Side chains at the interface of a minibinder and a DUF4258 protein

The surface this binder covers is made mostly of beta strands, bordered by loops and a short stretch of helix, and it mixes nonpolar and charged side chains. It belongs to a bacterial DUF4258 domain-containing protein, of which the sequence below may be a single domain. Every structure and every effect on binding described here is a computer prediction, not a measurement.

Target sequence: MERLFWTKHSEAKMSFYHLSKQRVQRVLHTPKRIEEGIAPNTIAIMQVAGSQKHPYEIWVMLQETKTRRKIISAWRYPGRTKPGQPLPEEILREIREVRI

Starting minibinder, 90 residues: QLDFSVSRLSPVQLARALLRAMRNIGSPEAKEFEKQLLARAEYAARRSKSPKTRKHARKIVRILRKKGFTKDPKTRYALQRAVYRAALSQ

This is the structural model for those sequences.
Amino acid sequence: MERLFWTKHSEAKMSFYHLSKQRVQRVLHTPKRIEEGIAPNTIAIMQVAGSQKHPYEIWVMLQETKTRRKIISAWRYPGRTKPGQPLPEEILREIREVRI
Amino acid sequence: QLDFSVSRLSPVQLARALLRAMRNIGSPEAKEFEKQLLARAEYAARRSKSPKTRKHARKIVRILRKKGFTKDPKTRYALQRAVYRAALSQ
């Protein structure tokens, strides 16, 4: 059985952004976009959310260790990132924040 | 164990490896990874005991046979999604 571990940092971010564990798990299972993280064995994954009137994306940082999969961060990004274009600096800062 | 792919890579390891291969499309390393990924996906589509893994593996096969590795962002995202989900579903 694979169990998710939720770091203190991820819990704080989820509280700030009003993201439930269930919502984050939906991102993990049906991602739209996957990007490489900076820390070892880390990816940033995204699912599109909101509406045309209130567009946002939900981003989650997932890291694997020998024994578990860890949610190390999560946030809402207001708007829509464009495929094939560089990630906005706001998202890059979030990815860099969990480098270790 | 996860063995639908090139090796027994975890979902995260496989996702990172695919991202790196797709940054280097055309290189000998990327061509070999694509070849191995296709072979493993074909095997998983027919032989995996997990219905979800078979489903995602068939998607990988369709993408690779039709388009291969490409810089088209929509195809890249679809392939990444399918590979990641196949690895998760094992």

The binder meets the target mainly through its second and fifth helices. Helix 2 lies across target Glu36, Ile43 and Leu62, while helix 5 reaches target Pro31, Arg33, Ile34 and Pro83. All mutations are in the binder, and each mutant is compared with its parent, the best design at that point.

The pair V12H and Q80M appears, in the prediction, to compromise binding severely. Binder Val12, in helix 2, nestles among target Asn41, Thr42, Ile43, Leu62 and Glu64. Histidine keeps these neighbors and adds a hydrogen bond to the Asn41 backbone, but binder Arg16 loses its bond to the backbone of target Gly37. Met80, in helix 5, rests against target Ile34, which glutamine only grazed. The larger ring may disturb the seating of helix 2, although the two mutations are not tested apart.

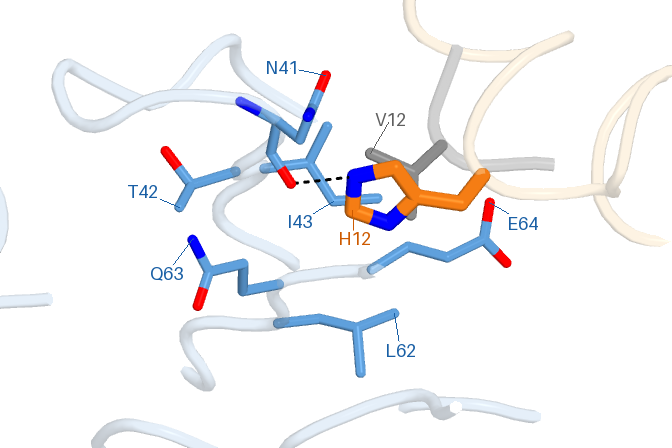
V12H beside target Asn41, Ile43, Leu62 and Glu64, with the old side chain in gray, the new one in orange and target residues in blue. The close-ups each come from a single predicted structure, whose polar contacts are dashed; the description keeps to bonds found in a majority of the models.

Predicted binding by the R8K and P11A mutant surpasses that of the parent. Neither arginine nor lysine at binder position 8, in helix 1, holds a lasting contact, and both proline and alanine at position 11 merely brush target Glu64. The contacts do not explain the gain. Both mutations are carried forward in the new parent.

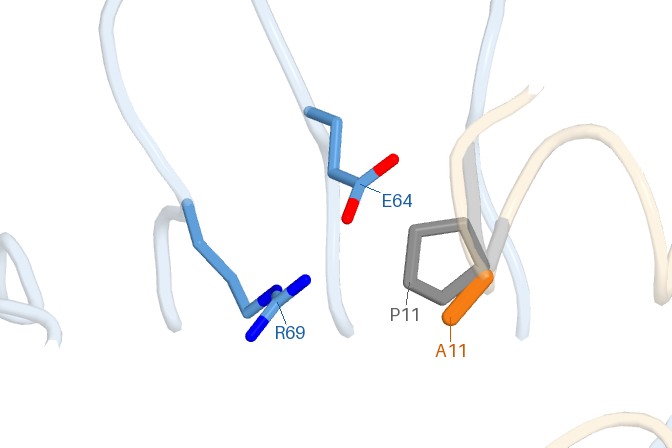
P11A with target Glu64 and Arg69.

The thing to know about L19Q with R23P is that it greatly weakens the modelled interaction. Binder Leu19 lies against target Glu35 and Glu36; glutamine gives up Glu35 and bonds to the Glu36 backbone. Proline removes the salt bridge from binder Arg23 to that same Glu36 and, having no backbone amide hydrogen, may also destabilize helix 2.

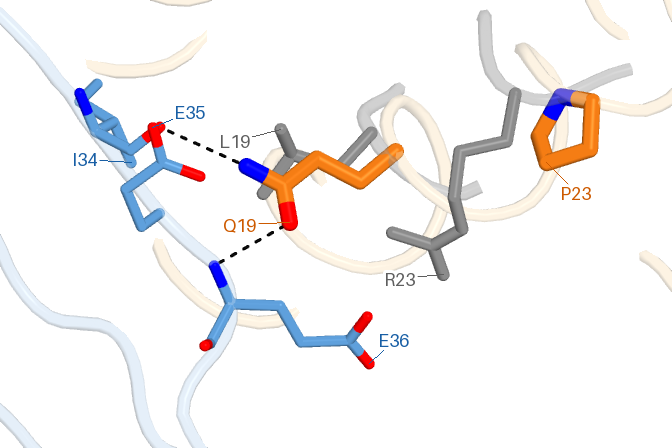
L19Q and R23P with target Ile34, Glu35 and Glu36.

Per the model, A11S with L88R probably lowers affinity for the target. Binder Ser11 gains a hydrogen bond to target Arg69. In helix 5, Leu88 rests on target His29, whereas Arg88 hydrogen-bonds to it, touches target Leu28 and forms a salt bridge with target Glu2. The new arginine also sits near the positive charge of Arg69, and that repulsion may outweigh the added bonds.

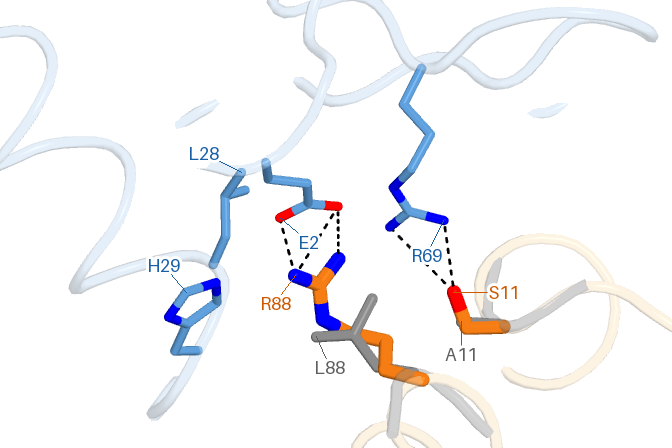
L88R and A11S with target Glu2, Leu28, His29 and Arg69.

For V12N with P73L, the computed call is much worse. Binder Asn12 bonds to the backbones of target Asn41 and Leu62 but loses valine's packing against them and against Thr42. Leu73, in helix 5, covers target Pro83 and Gly84 as proline did. Elsewhere, binder Tyr84 and Leu88 lose contacts with target Leu28 and His29, respectively. One plausible reading is that asparagine's new bonds do not repay the cost of stripping water from its amide.

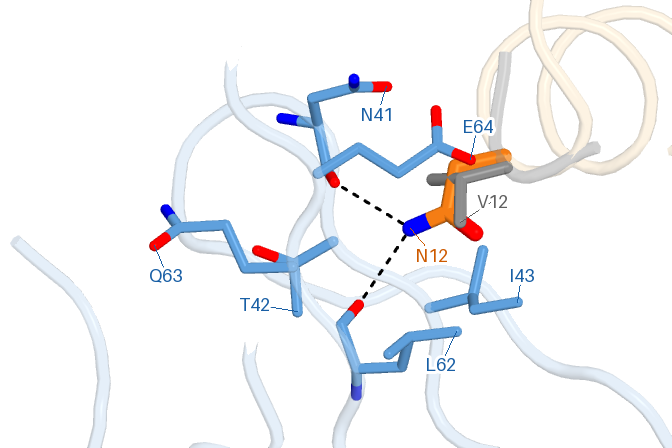
V12N among target Asn41, Thr42, Ile43, Leu62 and Glu64.

Consider R16A with R23E. Relative to the parent, expected affinity is sharply lowered. Binder Arg16 forms a salt bridge with target Glu36, bonds to the backbones of target Gly37 and Thr42, and lies along Asn41 and Ile43 beside them. Alanine scarcely reaches Ile43. Binder Glu23 also forfeits the bridge to Glu36, so this acidic spot probably suffers from both lost partners and added negative charge.

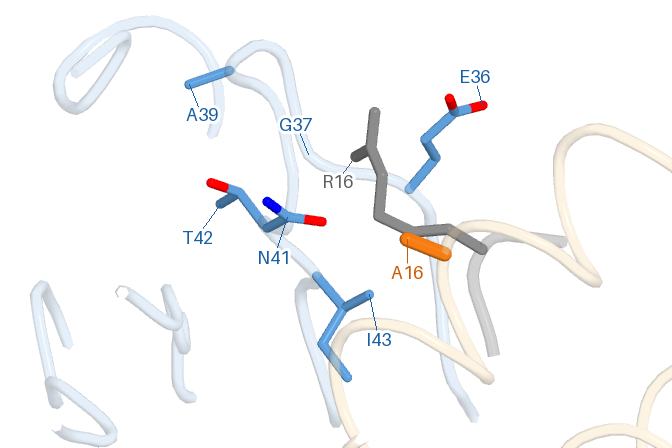
R16A with target Glu36, Gly37, Asn41, Thr42 and Ile43.

In the calculation, R20L with Y77F appears to compromise binding. Leucine cannot keep the salt bridge from binder Arg20 to target Glu36. Phe77, in helix 5, still lies against target Arg33 and Pro83 but lacks the hydroxyl with which tyrosine bonded to Arg33. Either lost polar contact could account for the drop.

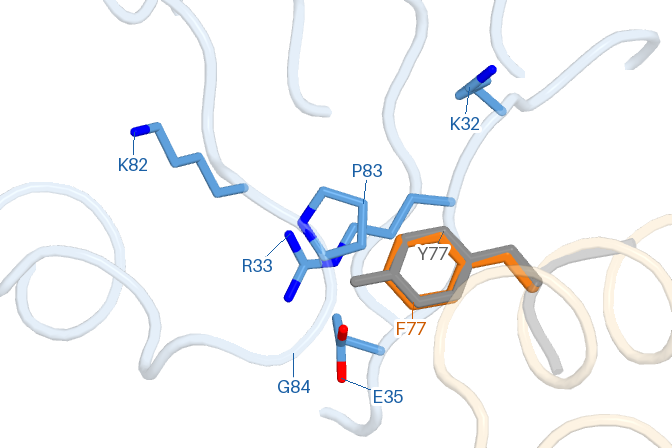
Y77F with target Arg33, Glu35 and Pro83.

Modelled binding by the A15Y and Y84W mutant trails far behind that of the parent. Binder Ala15, in helix 2, sits on target Ile43, while tyrosine instead contacts target Ile34 and bonds to its backbone. Trp84, in helix 5, keeps tyrosine's contacts and spreads onto target Leu28 and Ile45. Meanwhile, binder Arg16 comes away from Ile43, and binder Leu19 from target Glu35. Two enlarged side chains on one patch may crowd out their neighbors.

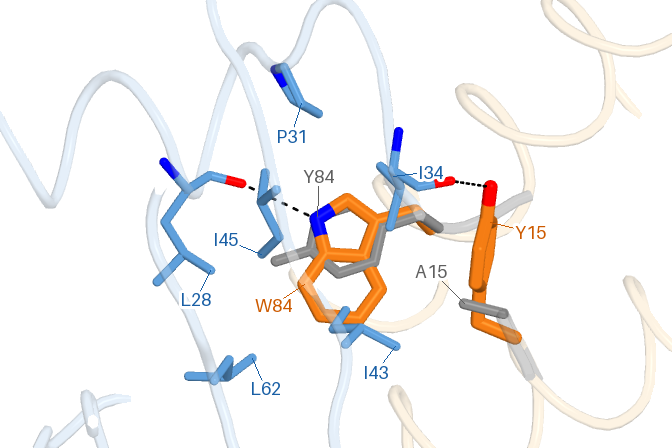
Y84W and A15Y with target Leu28, Ile34, Ile43 and Ile45.

What matters about Y84F with R85L is that it strengthens the predicted interaction. Binder Phe84 gives up tyrosine's bond to the backbone of target Leu28 and its contact with target Pro31, and settles on target Ile34, Ile43, Leu62 and now Ile45. At binder position 85, leucine exchanges arginine's bond to the target His29 backbone for packing against His29 and Pro31. Nonpolar side chains seem to suit this largely hydrophobic patch, though neither mutation can be credited alone. This mutant becomes the parent.

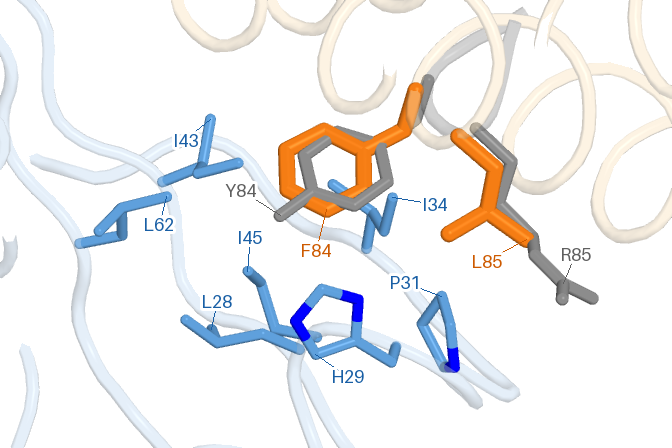
Y84F and R85L with target His29, Pro31, Ile34, Ile43, Ile45 and Leu62.

According to the model, Q13E with E32R probably does not alter affinity. Binder position 13, in helix 2, only skims target Asn41 and Glu64 with either side chain, and binder position 32, in helix 3, has no stable contact before or after. These charges are presumably too peripheral to matter, and the parent stays.

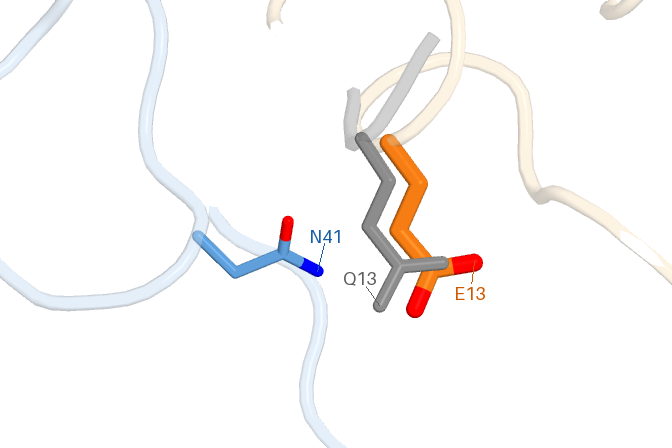
Q13E beside target Asn41.

For L9M with S10T, the computed call is no real difference. Both lie in the binder loop before helix 2, where neither leucine nor methionine engages the target. Threonine preserves serine's hydroxyl and its hydrogen bond to target Glu64, adding some packing there without evident benefit. The pair is not kept.

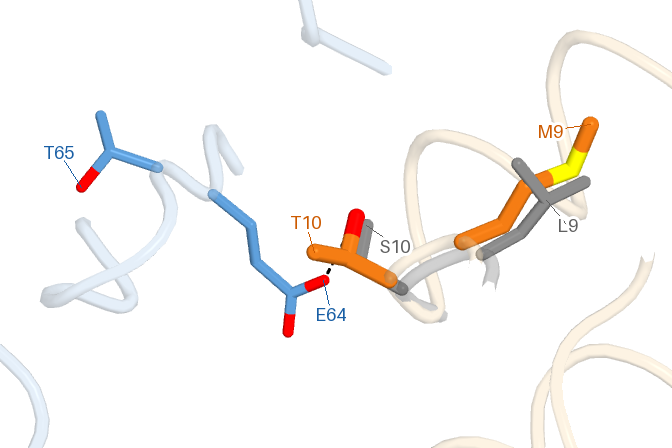
S10T and L9M with target Glu64 and Thr65.

Take V12F with P73M. Against the parent, predicted affinity falls steeply. Binder Phe12 reaches target Gln63 but leaves target Asn41 and Thr42, and binder Ala15 lifts off target Ile43. Binder Met73 keeps target Pro83 but loses Gly84. Histidine, asparagine and phenylalanine all accompany large losses, suggesting that the site fits something as compact and nonpolar as valine, although each comes with a second mutation.

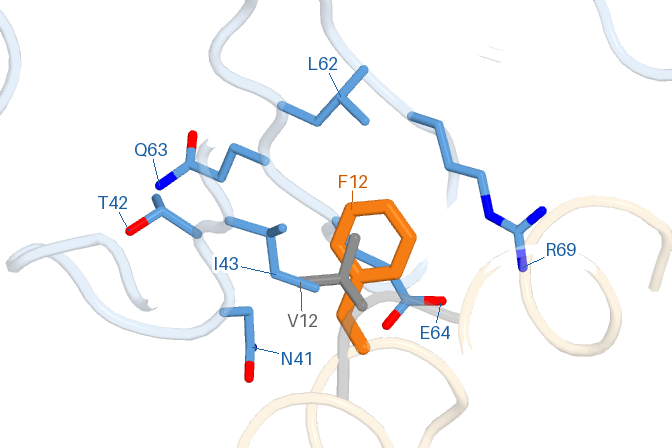
V12F among target Asn41, Thr42, Ile43, Leu62 and Gln63.

As computed, R76S with F84E appears to damage binding badly. The mutant cannot be placed reliably on the target, so its contacts are unknown. In the parent, Arg76 of helix 5 has no persistent partner, whereas Phe84 covers the hydrophobic patch. Putting a carboxylate against that patch is the likelier cause.

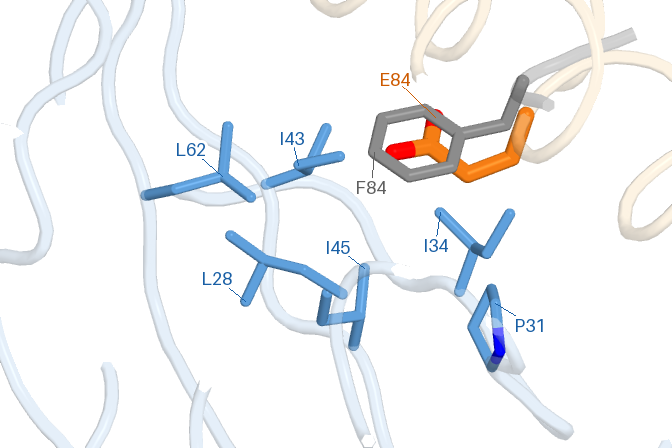
F84E with target Ile34, Ile43, Ile45 and Leu62.

Expected binding by the R16K and L19R mutant falls far short of the parent's. Binder Lys16 keeps the salt bridge to target Glu36 but loses arginine's bonds to the target backbone and its packing on Glu36 and Ile43. Binder Arg19 bridges to target Glu35, which leucine simply lay against, and bonds to the target Ile34 backbone, yet binder Arg20 loses its own bridge. Charge alone seems insufficient at position 16, where arginine's flat guanidinium group can donate hydrogen bonds over a wider span than lysine's amine.

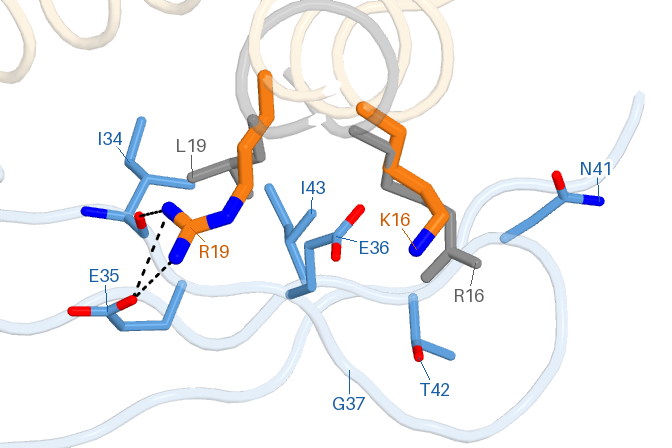
R16K and L19R with target Ile34, Glu35, Glu36, Gly37 and Thr42.

The point about A44L with Y77D is that it leaves the predicted interaction essentially alone. Binder position 44, in helix 3, stays out of contact. Binder Asp77 still touches target Arg33, but loses tyrosine's hydrogen bonds to it and to the target Gly84 backbone, along with the packing on target Pro83. Those contacts apparently contribute little. The parent is retained.

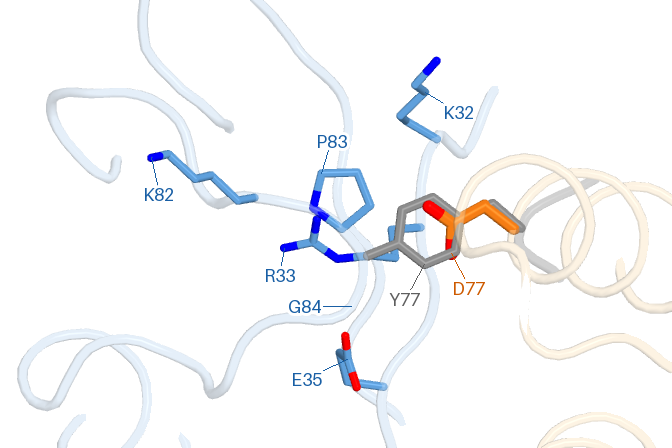
Y77D with target Arg33, Pro83 and Gly84.

Per the model, Y77L with Q80D probably leaves affinity about where it is. Binder Leu77 lies against target Arg33 and Pro83 without tyrosine's hydrogen bonds, and binder Asp80 retains little of glutamine's contact with target Ile34. The parent again stays. Such tolerance at position 77 suggests that the earlier loss with R20L and Y77F owes more to removing binder Arg20.

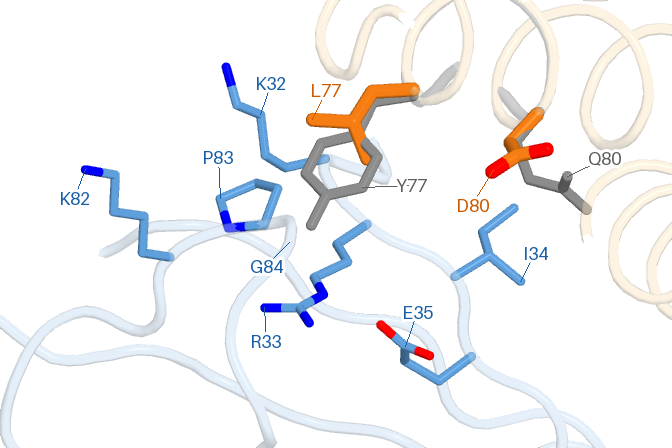
Y77L and Q80D with target Arg33, Ile34 and Pro83.

For R23K with Q80M, the prediction is no appreciable change, and neither is adopted. Binder Lys23 maintains arginine's salt bridge to target Glu36, so a positive charge may be enough here. Binder Met80 rests on target Ile34, as glutamine does in this parent. Its harmlessness here points to V12H as the main problem in the first mutant.

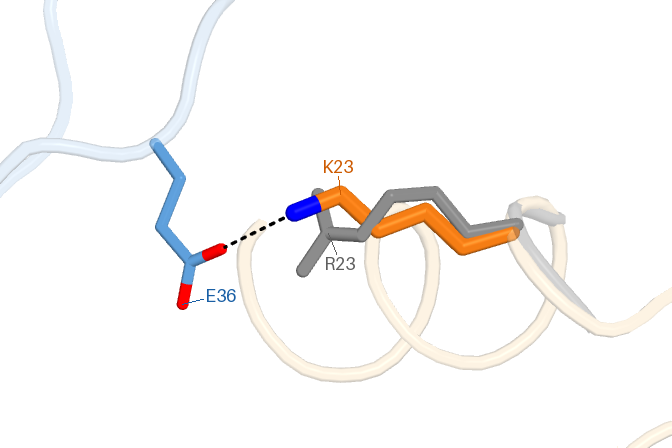
R23K beside target Glu36.

Consider F84I with L88K. Relative to the parent, modelled affinity is greatly lowered, and no trustworthy bound arrangement emerges from which to read contacts. Isoleucine is nonpolar but may be too short to cover the patch under binder Phe84. Binder Leu88 leans on target Arg69 in the parent, so lysine could bring the same repulsion suspected for arginine.

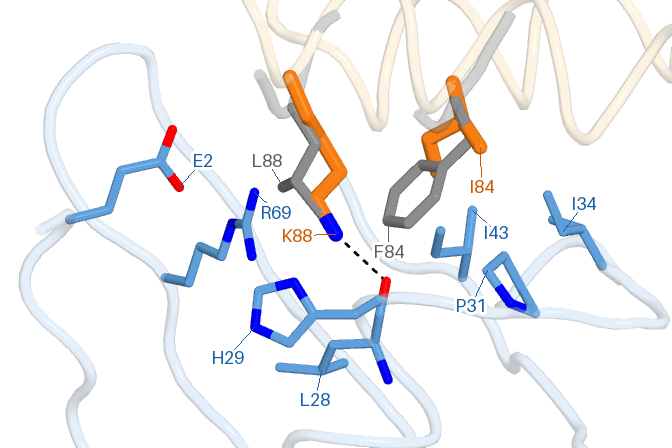
F84I and L88K with target Leu28, Ile34, Ile43 and Arg69.

The best design overall carries R8K, P11A, Y84F and R85L. It is predicted to bind better than the starting design, and its interface is modelled with confidence.

Final sequence: QLDFSVSKLSAVQLARALLRAMRNIGSPEAKEFEKQLLARAEYAARRSKSPKTRKHARKIVRILRKKGFTKDPKTRYALQRAVFLAALSQ

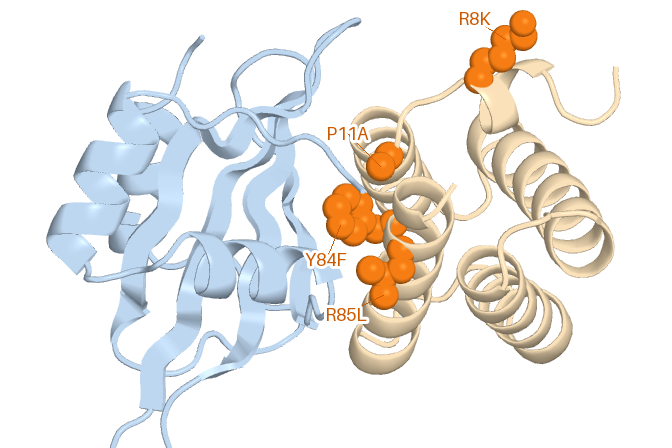
The whole final complex, with the target in pale blue, the binder in pale orange and the side chains changed by R8K, P11A, Y84F and R85L as orange spheres.

The predictions favor a binder that combines a close nonpolar fit with positive charge around target Glu36, though paired mutations make each assignment an inference. On helix 2, they favor compact Val12 and Ala15 against target Ile43, arginine at 16 for both its salt bridge and its backbone bonds, leucine at 19, and positive side chains at 20 and 23. On helix 5, they favor Phe84 over target Ile34, Ile43, Ile45 and Leu62, together with Leu85 on target His29 and Pro31. Binder Lys8 and Ala11 are preferred as a pair for no visible reason, while binder positions 10, 13, 77 and 80 tolerate some change. The predictions argue against bulky or polar residues at binder position 12, proline or glutamate at 23, enlarging 15 and 84 together, a charged or shorter side chain at 84, and positive charge at 88 beside target Arg69.